Substitutions in a nanobody designed against CutA

The target is the divalent-cation tolerance protein CutA from Hyphomonadaceae.

Target sequence: MTELLLIRVNCPTQELAYRLAEATVDGRLAACANIEGPIRTIYRWEGKLARDEEYVLWLKATEELWPDLETLIIALHPADTPAILAFPIANAPEKFAKWVKGEVSVS

Starting nanobody sequence: QLQLVESGGGLVQAGGSMRLSCAASGFTDDLWVGWHRQAPGKQRELVAKILRTKTEYDDSVKGRFTISRDNTKNTVYLQMNSLKVEDTAVYYCAALELRDGRYYVYWGQGTQVTVSS

This is the structural model for those sequences.
């Protein structure tokens, strides 16, 4: 394990994805952000099938800063329970891993 | 820099009550503040949050915990009622400050809450 995280956040709008990307990268909680979308989202809500269009924010970050990242994202995300997933990065080239760790800070 | 200091933790019997305080160098109605807890062997989790007058709670504490703010004392409180052994944890406050267009996250050092059966 590299102590790196790949974090995926579902955003209801492109504006939120950009806002979170800028906030996390400028705040040195993430090394970089990628935004994808639109995506189609299908889920059950109140017993019925629902469809939405969303945007996906991907962050490269570290395990150490996860509590800060979660706090910031939850504070800015409009949903009560935002879809935030953190995936441990098993492997990365050493130079890239060092770059990620060097771009983030301990608060 | 915003500094946060938690207090009010300690030992309490199940069914009892306790009030935690998070004192800060300054609060405004725009400051997002959350109470988190971390039980042994578990991940830190958000249990209550406040922004302006809007409060939200984790399902596990709804109806038992109340978060509130007193800006004249620069303090956010967590009133914990009907405490259960499962509430045993180190409790941390966190704040999100927007300063010069950039967000900063601040954490306190934590206060232990132990609920005995």
């Amino acid at each position: 394990m590299t102590e790196l995280l790949l974090i995926r956040v579902n955003c209801p709008t492109q504006e939120l994805a950009y806002r979170l990307a800028e906030a996390t990268v400028d705040g040195r909680l993430a090394a970089c952000a990628n935004i994808e979308g639109p995506i189609r989202t299908i889920y059950r809500w109140e017993g019925k099938l629902a469809r939405d269009e969303e945007y996906v924010l991907w962050l490269k970050a570290t395990e150490e800063l996860w509590p800060d990242l979660e706090t910031l994202i939850i504070a800015l995300h409009p949903a009560d329970t935002p879809a935030i997933l953190a995936f441990p990065i098993a492997n990365a080239p050493e130079k890239f891993a060092k770059w990620v760790k060097g771009e983030v800070s301990v608060s | 820099q915003l500094q946060l200091v938690e207090s009010g933790g300690g030992l309490v019997q199940a069914g009892g009550s306790m009030r935690l305080s998070c004192a800060a160098s300054g609060f405004t109605d725009d400051l997002w503040v959350g109470w988190h807890r971390q039980a042994p062997g578990k991940q830190r989790e958000l249990v209550a949050k406040i922004l302006r007058t809007k409060t939200e709670y984790d399902d596990s504490v709804k109806g038992r915990f109340t978060i509130s703010r007193d800006n004249t004392k620069n303090t956010v409180y967590l009133q914990m009622n009907s405490l259960k052994v499962e509430d045993t944890a180190v409790y941390y406050c966190a704040a999100l400050e927007l300063r010069d267009g950039r967000y900063y996250v601040y954490w306190g050092q934590g206060t232990q809450v132990t609920v005995s059966s």

All structures and binding effects described here are predicted by computation, and none is measured in the laboratory.

Trial 1 tests p.Tyr103His + p.Val105Tyr in the binder's CDR3, and modeling suggests that the pair greatly loosens binding versus the parent sequence (the best design so far). In the parent, Tyr103 hydrogen-bonds to target Arg19 and lies against Ala23, Leu72 and Leu76, while binder Val105 rests on target Asp68 and Thr71. The variant cannot be placed reliably on the target. Histidine may cover the nonpolar patch poorly and tyrosine may crowd the valine's site, but the effects cannot be separated.

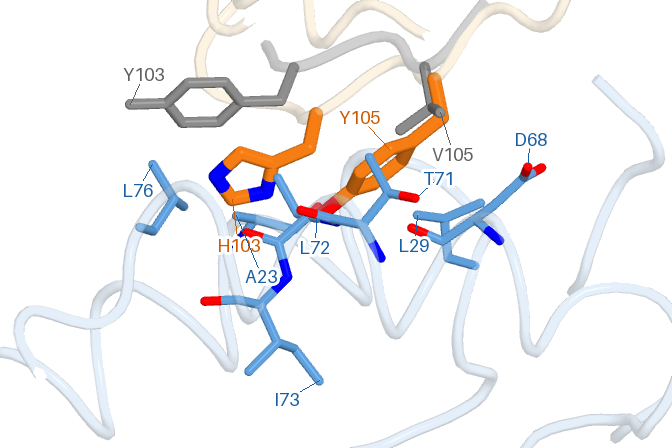
The p.Tyr103His + p.Val105Tyr variant is laid onto the parent's pose, with old side chains gray, new ones orange and target residues, including Ala23, Asp68, Thr71 and Leu72, blue. Dashes in these pictures mark polar contacts in a single prediction; the text follows the consensus of the predictions, so the two can differ.

Trial 2 makes p.Gly101His + p.Tyr103Arg in CDR3, and the predicted strength of binding shrinks sharply. Binder Gly101 only grazes target Asp26 in the parent, and the variant has no dependable binding position. Arginine at 103 would replace the aromatic ring with a positive charge near target Arg19, a plausible cost, although losing the flexible glycine could also matter.

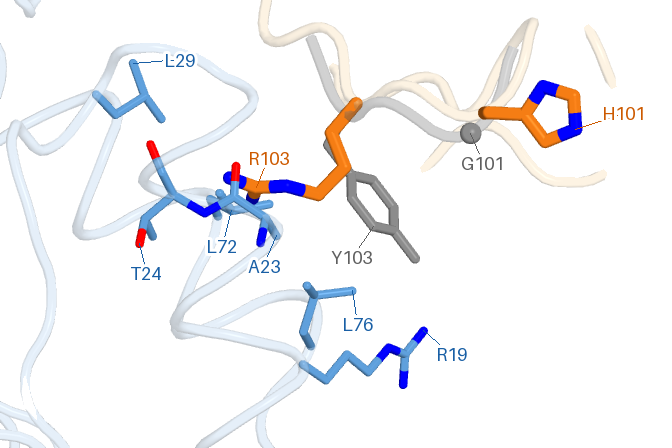
The p.Gly101His + p.Tyr103Arg variant is laid onto the parent's pose beside target Arg19, Ala23, Leu72 and Leu76.

In trial 3, with p.Leu96Ile + p.Arg102Trp in CDR3, the binder likely ranks far below the parent sequence. Binder Leu96 originally touches target Leu72. Binder Arg102 lies against target Asp26 and Gly27, forming a salt bridge with the aspartate and a hydrogen bond to its backbone. The variant's contacts are uncertain, but tryptophan cannot form that salt bridge, which makes it the likelier culprit.

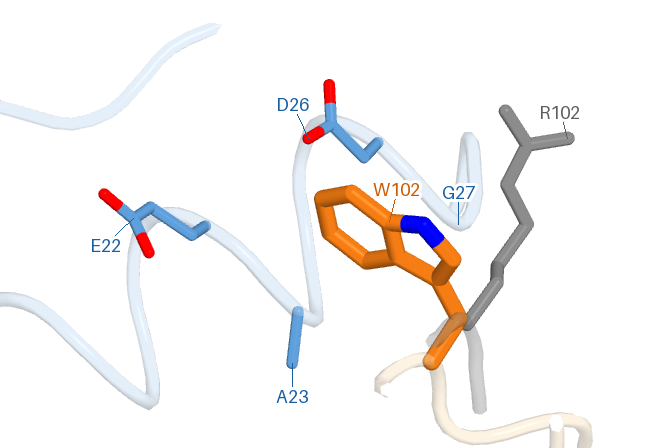
The p.Arg102Trp substitution is shown with target Glu22, Ala23, Asp26 and Gly27.

Trial 4, p.Ala94Tyr + p.Tyr103Pro in CDR3, brings a steep decline in predicted affinity from the parent sequence. Binder Ala94 makes only glancing contact with target Thr71, and no trustworthy complex emerges after the substitutions. Proline removes the ring and hydroxyl of Tyr103 and may distort the loop, while the added bulk at 94 could contribute too.

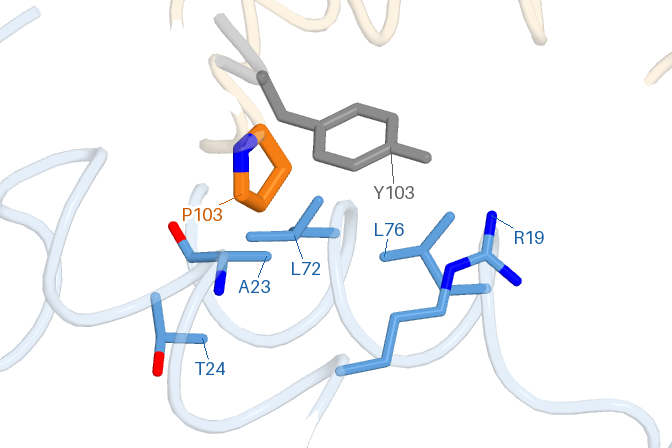
The p.Tyr103Pro substitution is laid onto the parent's pose near target Arg19, Ala23, Leu72 and Leu76.

Applied to the parent sequence in trial 5, p.Gly101Arg + p.Val105Ser is predicted to disfavor binding. The model does not settle on a placement for this variant. Serine is smaller and more polar than valine and may fit less snugly against target Asp68 and Thr71, though the arginine is not tested separately.

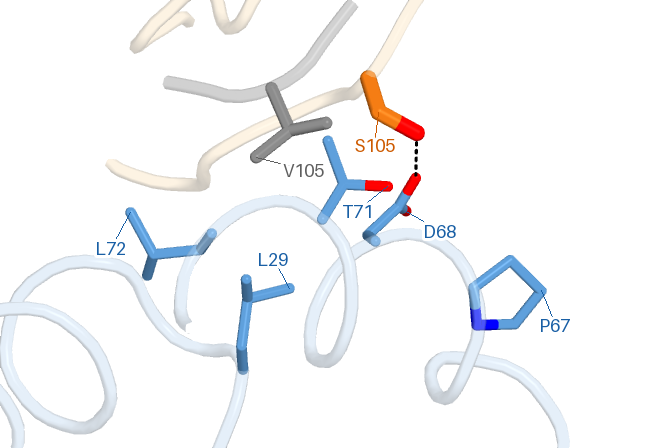
The p.Val105Ser substitution is shown with target Pro67, Asp68, Thr71 and Leu72.

Trial 6 introduces p.Leu51Lys in CDR2, and in silico its affinity is on par with the parent sequence. Neither the leucine nor the lysine keeps a consistent contact with the target in this background, which fits the neutral result. The substitution is not kept.

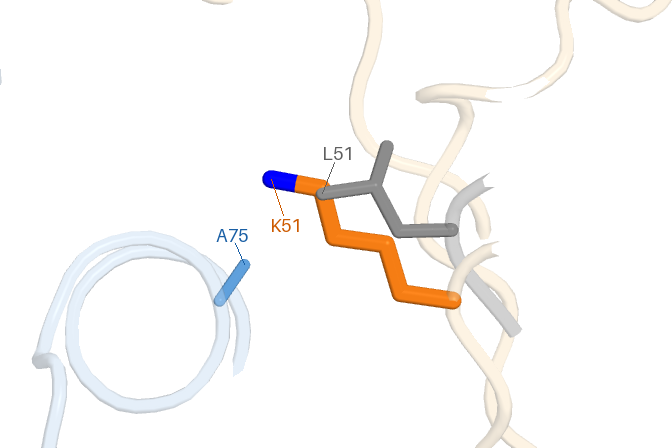
The p.Leu51Lys substitution is shown with target Ala75.

In trial 7, the modeled complex suggests that p.Trp32Pro in CDR1 loosens binding. Binder Trp32 spans target Thr71 and Ala75, whereas proline reaches only Ala75. Binder Lys49 gains a hydrogen bond to the backbone of target Ile74, but this apparently does not make up for losing the broad ring against the helix.

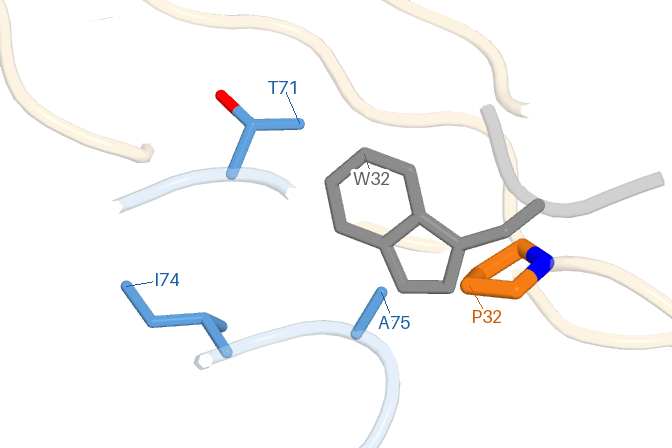
The p.Trp32Pro substitution is shown with target Thr71, Ile74 and Ala75.

For the p.Arg102Tyr variant of trial 8, the computed strength of binding shrinks greatly. No reliable arrangement replaces the arginine's contacts with target Asp26 and Gly27. Tyrosine is large and can donate a hydrogen bond, so the result suggests that the site needs arginine's positive charge or its flexible reach.

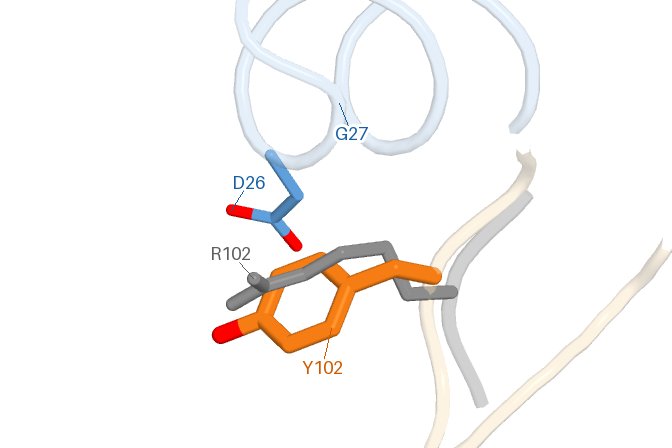
The p.Arg102Tyr substitution is shown with target Asp26 and Gly27.

With p.Leu96Tyr, in trial 9, the binder likely ranks far below the parent sequence. The leucine makes a nonpolar contact with target Leu72, while the tyrosine variant cannot be positioned with confidence. A long, rigid ring with a polar tip may fit poorly against this face of the helix.

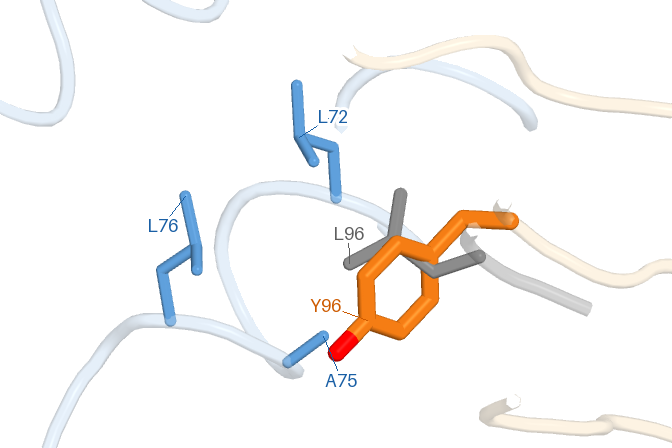
The p.Leu96Tyr substitution is shown with target Leu72, Ala75 and Leu76.

Trial 10, p.Trp32Pro + p.Tyr104Arg, shows a decline in expected affinity from the parent sequence. Binder Tyr104, in CDR3, has no lasting target contact in the parent, and the variant's placement is unresolved. Proline at 32 is already unfavorable alone in trial 7, and arginine at 104 does not rescue it.

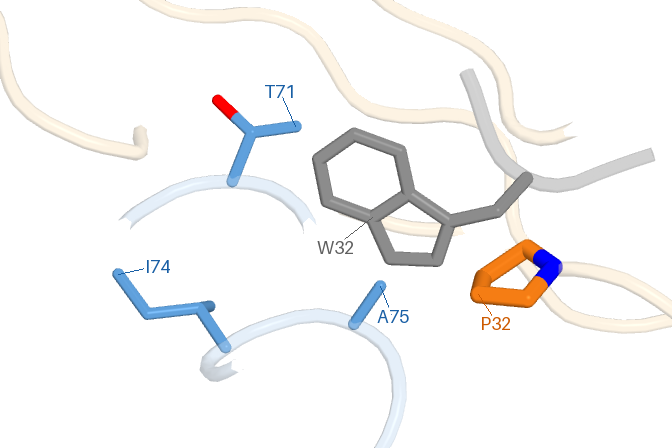
The p.Trp32Pro substitution appears beside target Thr71, Ile74 and Ala75.

Applied to the parent sequence in trial 11, p.Arg102Glu strongly disfavors modeled binding. The new contacts cannot be assigned, but glutamate would put a negative charge beside target Asp26, probably turning attraction into repulsion. Together with the tyrosine and tryptophan variants, this points to the salt bridge as an anchor.

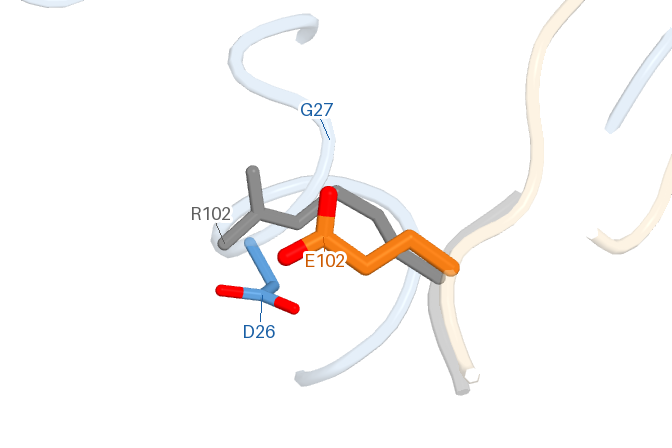
The p.Arg102Glu substitution is shown with target Asp26 and Gly27.

Trial 12 tests p.Leu96Ile alone, and in silico its affinity improves over the parent sequence. Isoleucine keeps the contact with target Leu72 and also touches Thr71. Branching nearer the backbone may fit the helix better without adding bulk. The result also implicates p.Arg102Trp in the loss in trial 3. The variant becomes the parent sequence.

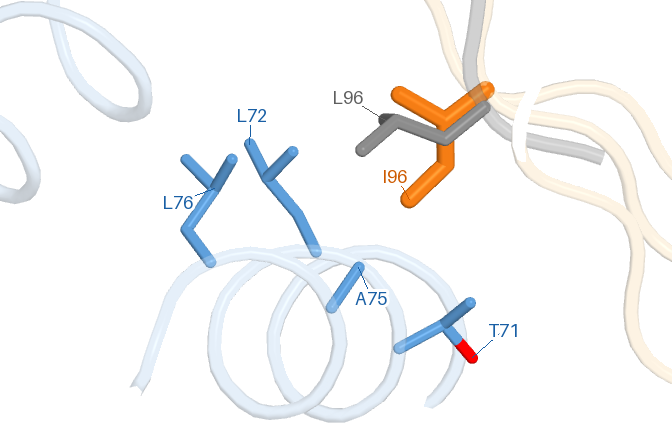
The p.Leu96Ile substitution is shown with target Thr71, Leu72, Ala75 and Leu76.

In trial 13, the modeled complex suggests that p.Asp29Leu + p.Glu56Ser tightens binding versus the parent sequence. Binder Glu56, in CDR2, sits close to the similarly charged target Asp80. Serine hydrogen-bonds to that aspartate instead, and binder Lys49 gains a salt bridge with it. Binder position 29, in CDR1, has no stable target contact before or after. Relief of repulsion at 56 is therefore the likelier explanation, although neither substitution is isolated. Both are carried forward.

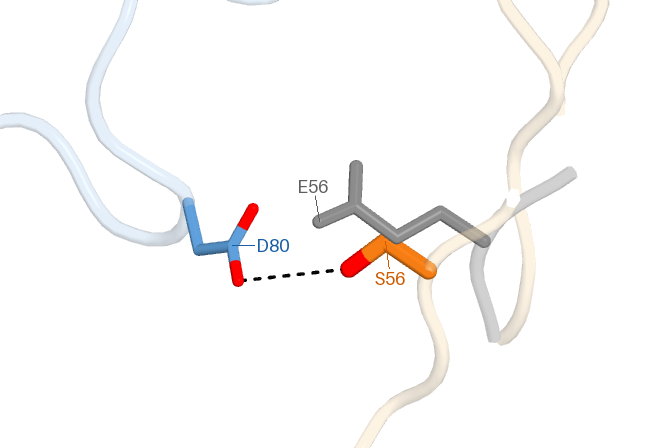
The p.Glu56Ser substitution is shown with target Asp80.

Trial 14 applies p.Leu51Lys to this new parent, and the predicted strength of binding grows. The leucine only brushes target Ala75, whereas lysine hydrogen-bonds to its backbone. The same substitution is neutral in trial 6, so the intervening changes may position CDR2 where the lysine can reach. It joins the parent sequence.

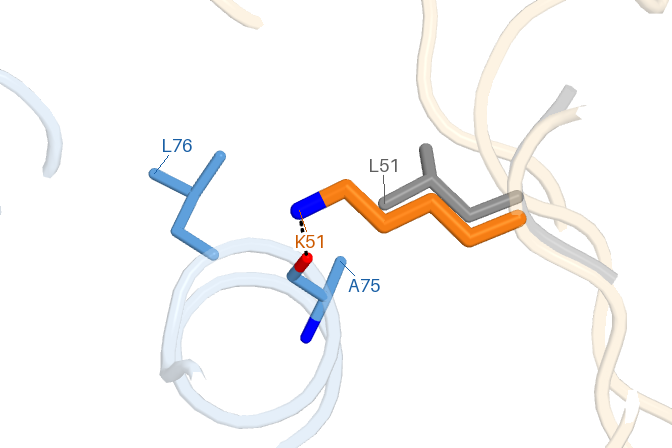
The p.Leu51Lys substitution is shown with target Ala75 and Leu76.

With p.Val105His, in trial 15, the binder likely ranks far below the parent sequence. Valine sits against target Asp68 and Thr71, and the histidine variant yields no convincing complex. A compact nonpolar side chain seems to suit this site, consistent with the losses in the paired trials that place tyrosine or serine here. The parent keeps valine.

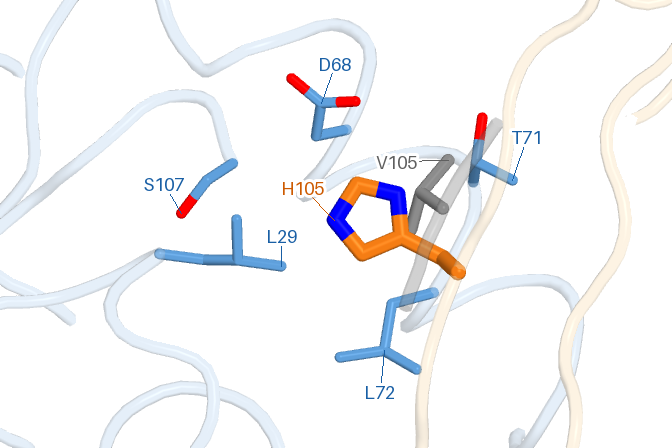
The p.Val105His substitution is shown with target Leu29, Asp68, Thr71 and Leu72.

Trial 16 makes p.Ile96Tyr, and in silico its affinity declines steeply relative to the parent sequence. In this parent, Ile96 touches target Leu72 and Ala75. Tyrosine keeps those contacts and adds target Leu76, while binder Val105 gains contact with target Leu72, so the contacts do not explain the loss. Strain from the larger ring is possible and would agree with trial 9. Isoleucine stays.

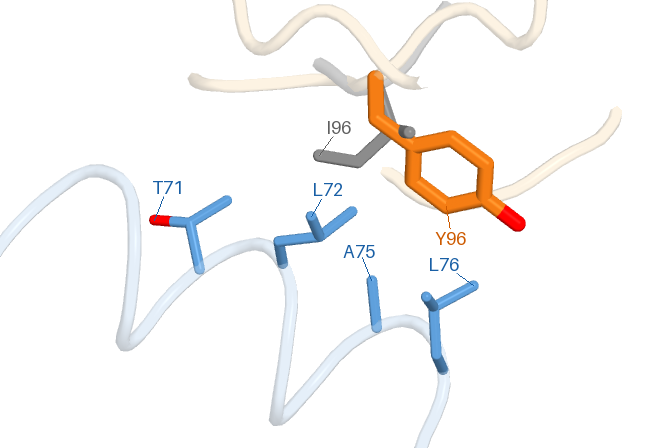
The p.Ile96Tyr substitution is shown with target Thr71, Leu72, Ala75 and Leu76.

The best design overall comes from trial 14 and carries p.Asp29Leu + p.Leu51Lys + p.Glu56Ser + p.Leu96Ile. It is predicted to bind far better than the starting nanobody, with moderate confidence in the modeled interface.

Final sequence: QLQLVESGGGLVQAGGSMRLSCAASGFTLDLWVGWHRQAPGKQRELVAKIKRTKTSYDDSVKGRFTISRDNTKNTVYLQMNSLKVEDTAVYYCAAIELRDGRYYVYWGQGTQVTVSS

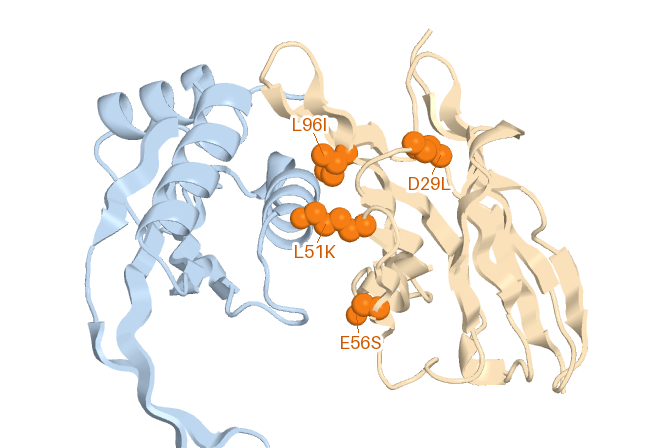
The whole final complex is shown with the target pale blue, the binder pale orange and the side chains that differ from the start as orange spheres.

The predictions favor a binder that covers the target's helical surface with well-fitted nonpolar and aromatic side chains. Binder Trp32 lies over target Thr71 and Ala75, binder Ile96 against target Leu72 and Ala75, and binder Val105 against target Asp68 and Thr71. Binder Tyr103 covers target Ala23, Leu72 and Leu76 and hydrogen-bonds to Arg19. Every variant replacing it fares far worse, though each carries a second substitution. The binder's framework Trp107, which is never varied, touches target Pro67 and hydrogen-bonds to Asp68.

Around that surface, the predictions favor partners for the target's acidic residues and backbone: arginine at binder position 102 for target Asp26, lysine at 49 and a small, neutral hydrogen-bonding residue at 56 for target Asp80, and, with the other retained substitutions present, lysine at 51 for the backbone of target Ala75. They disfavor negative charge facing target Asp26 or Asp80, aromatic rings at binder positions 96, 102 and 105, and proline in place of binder Trp32.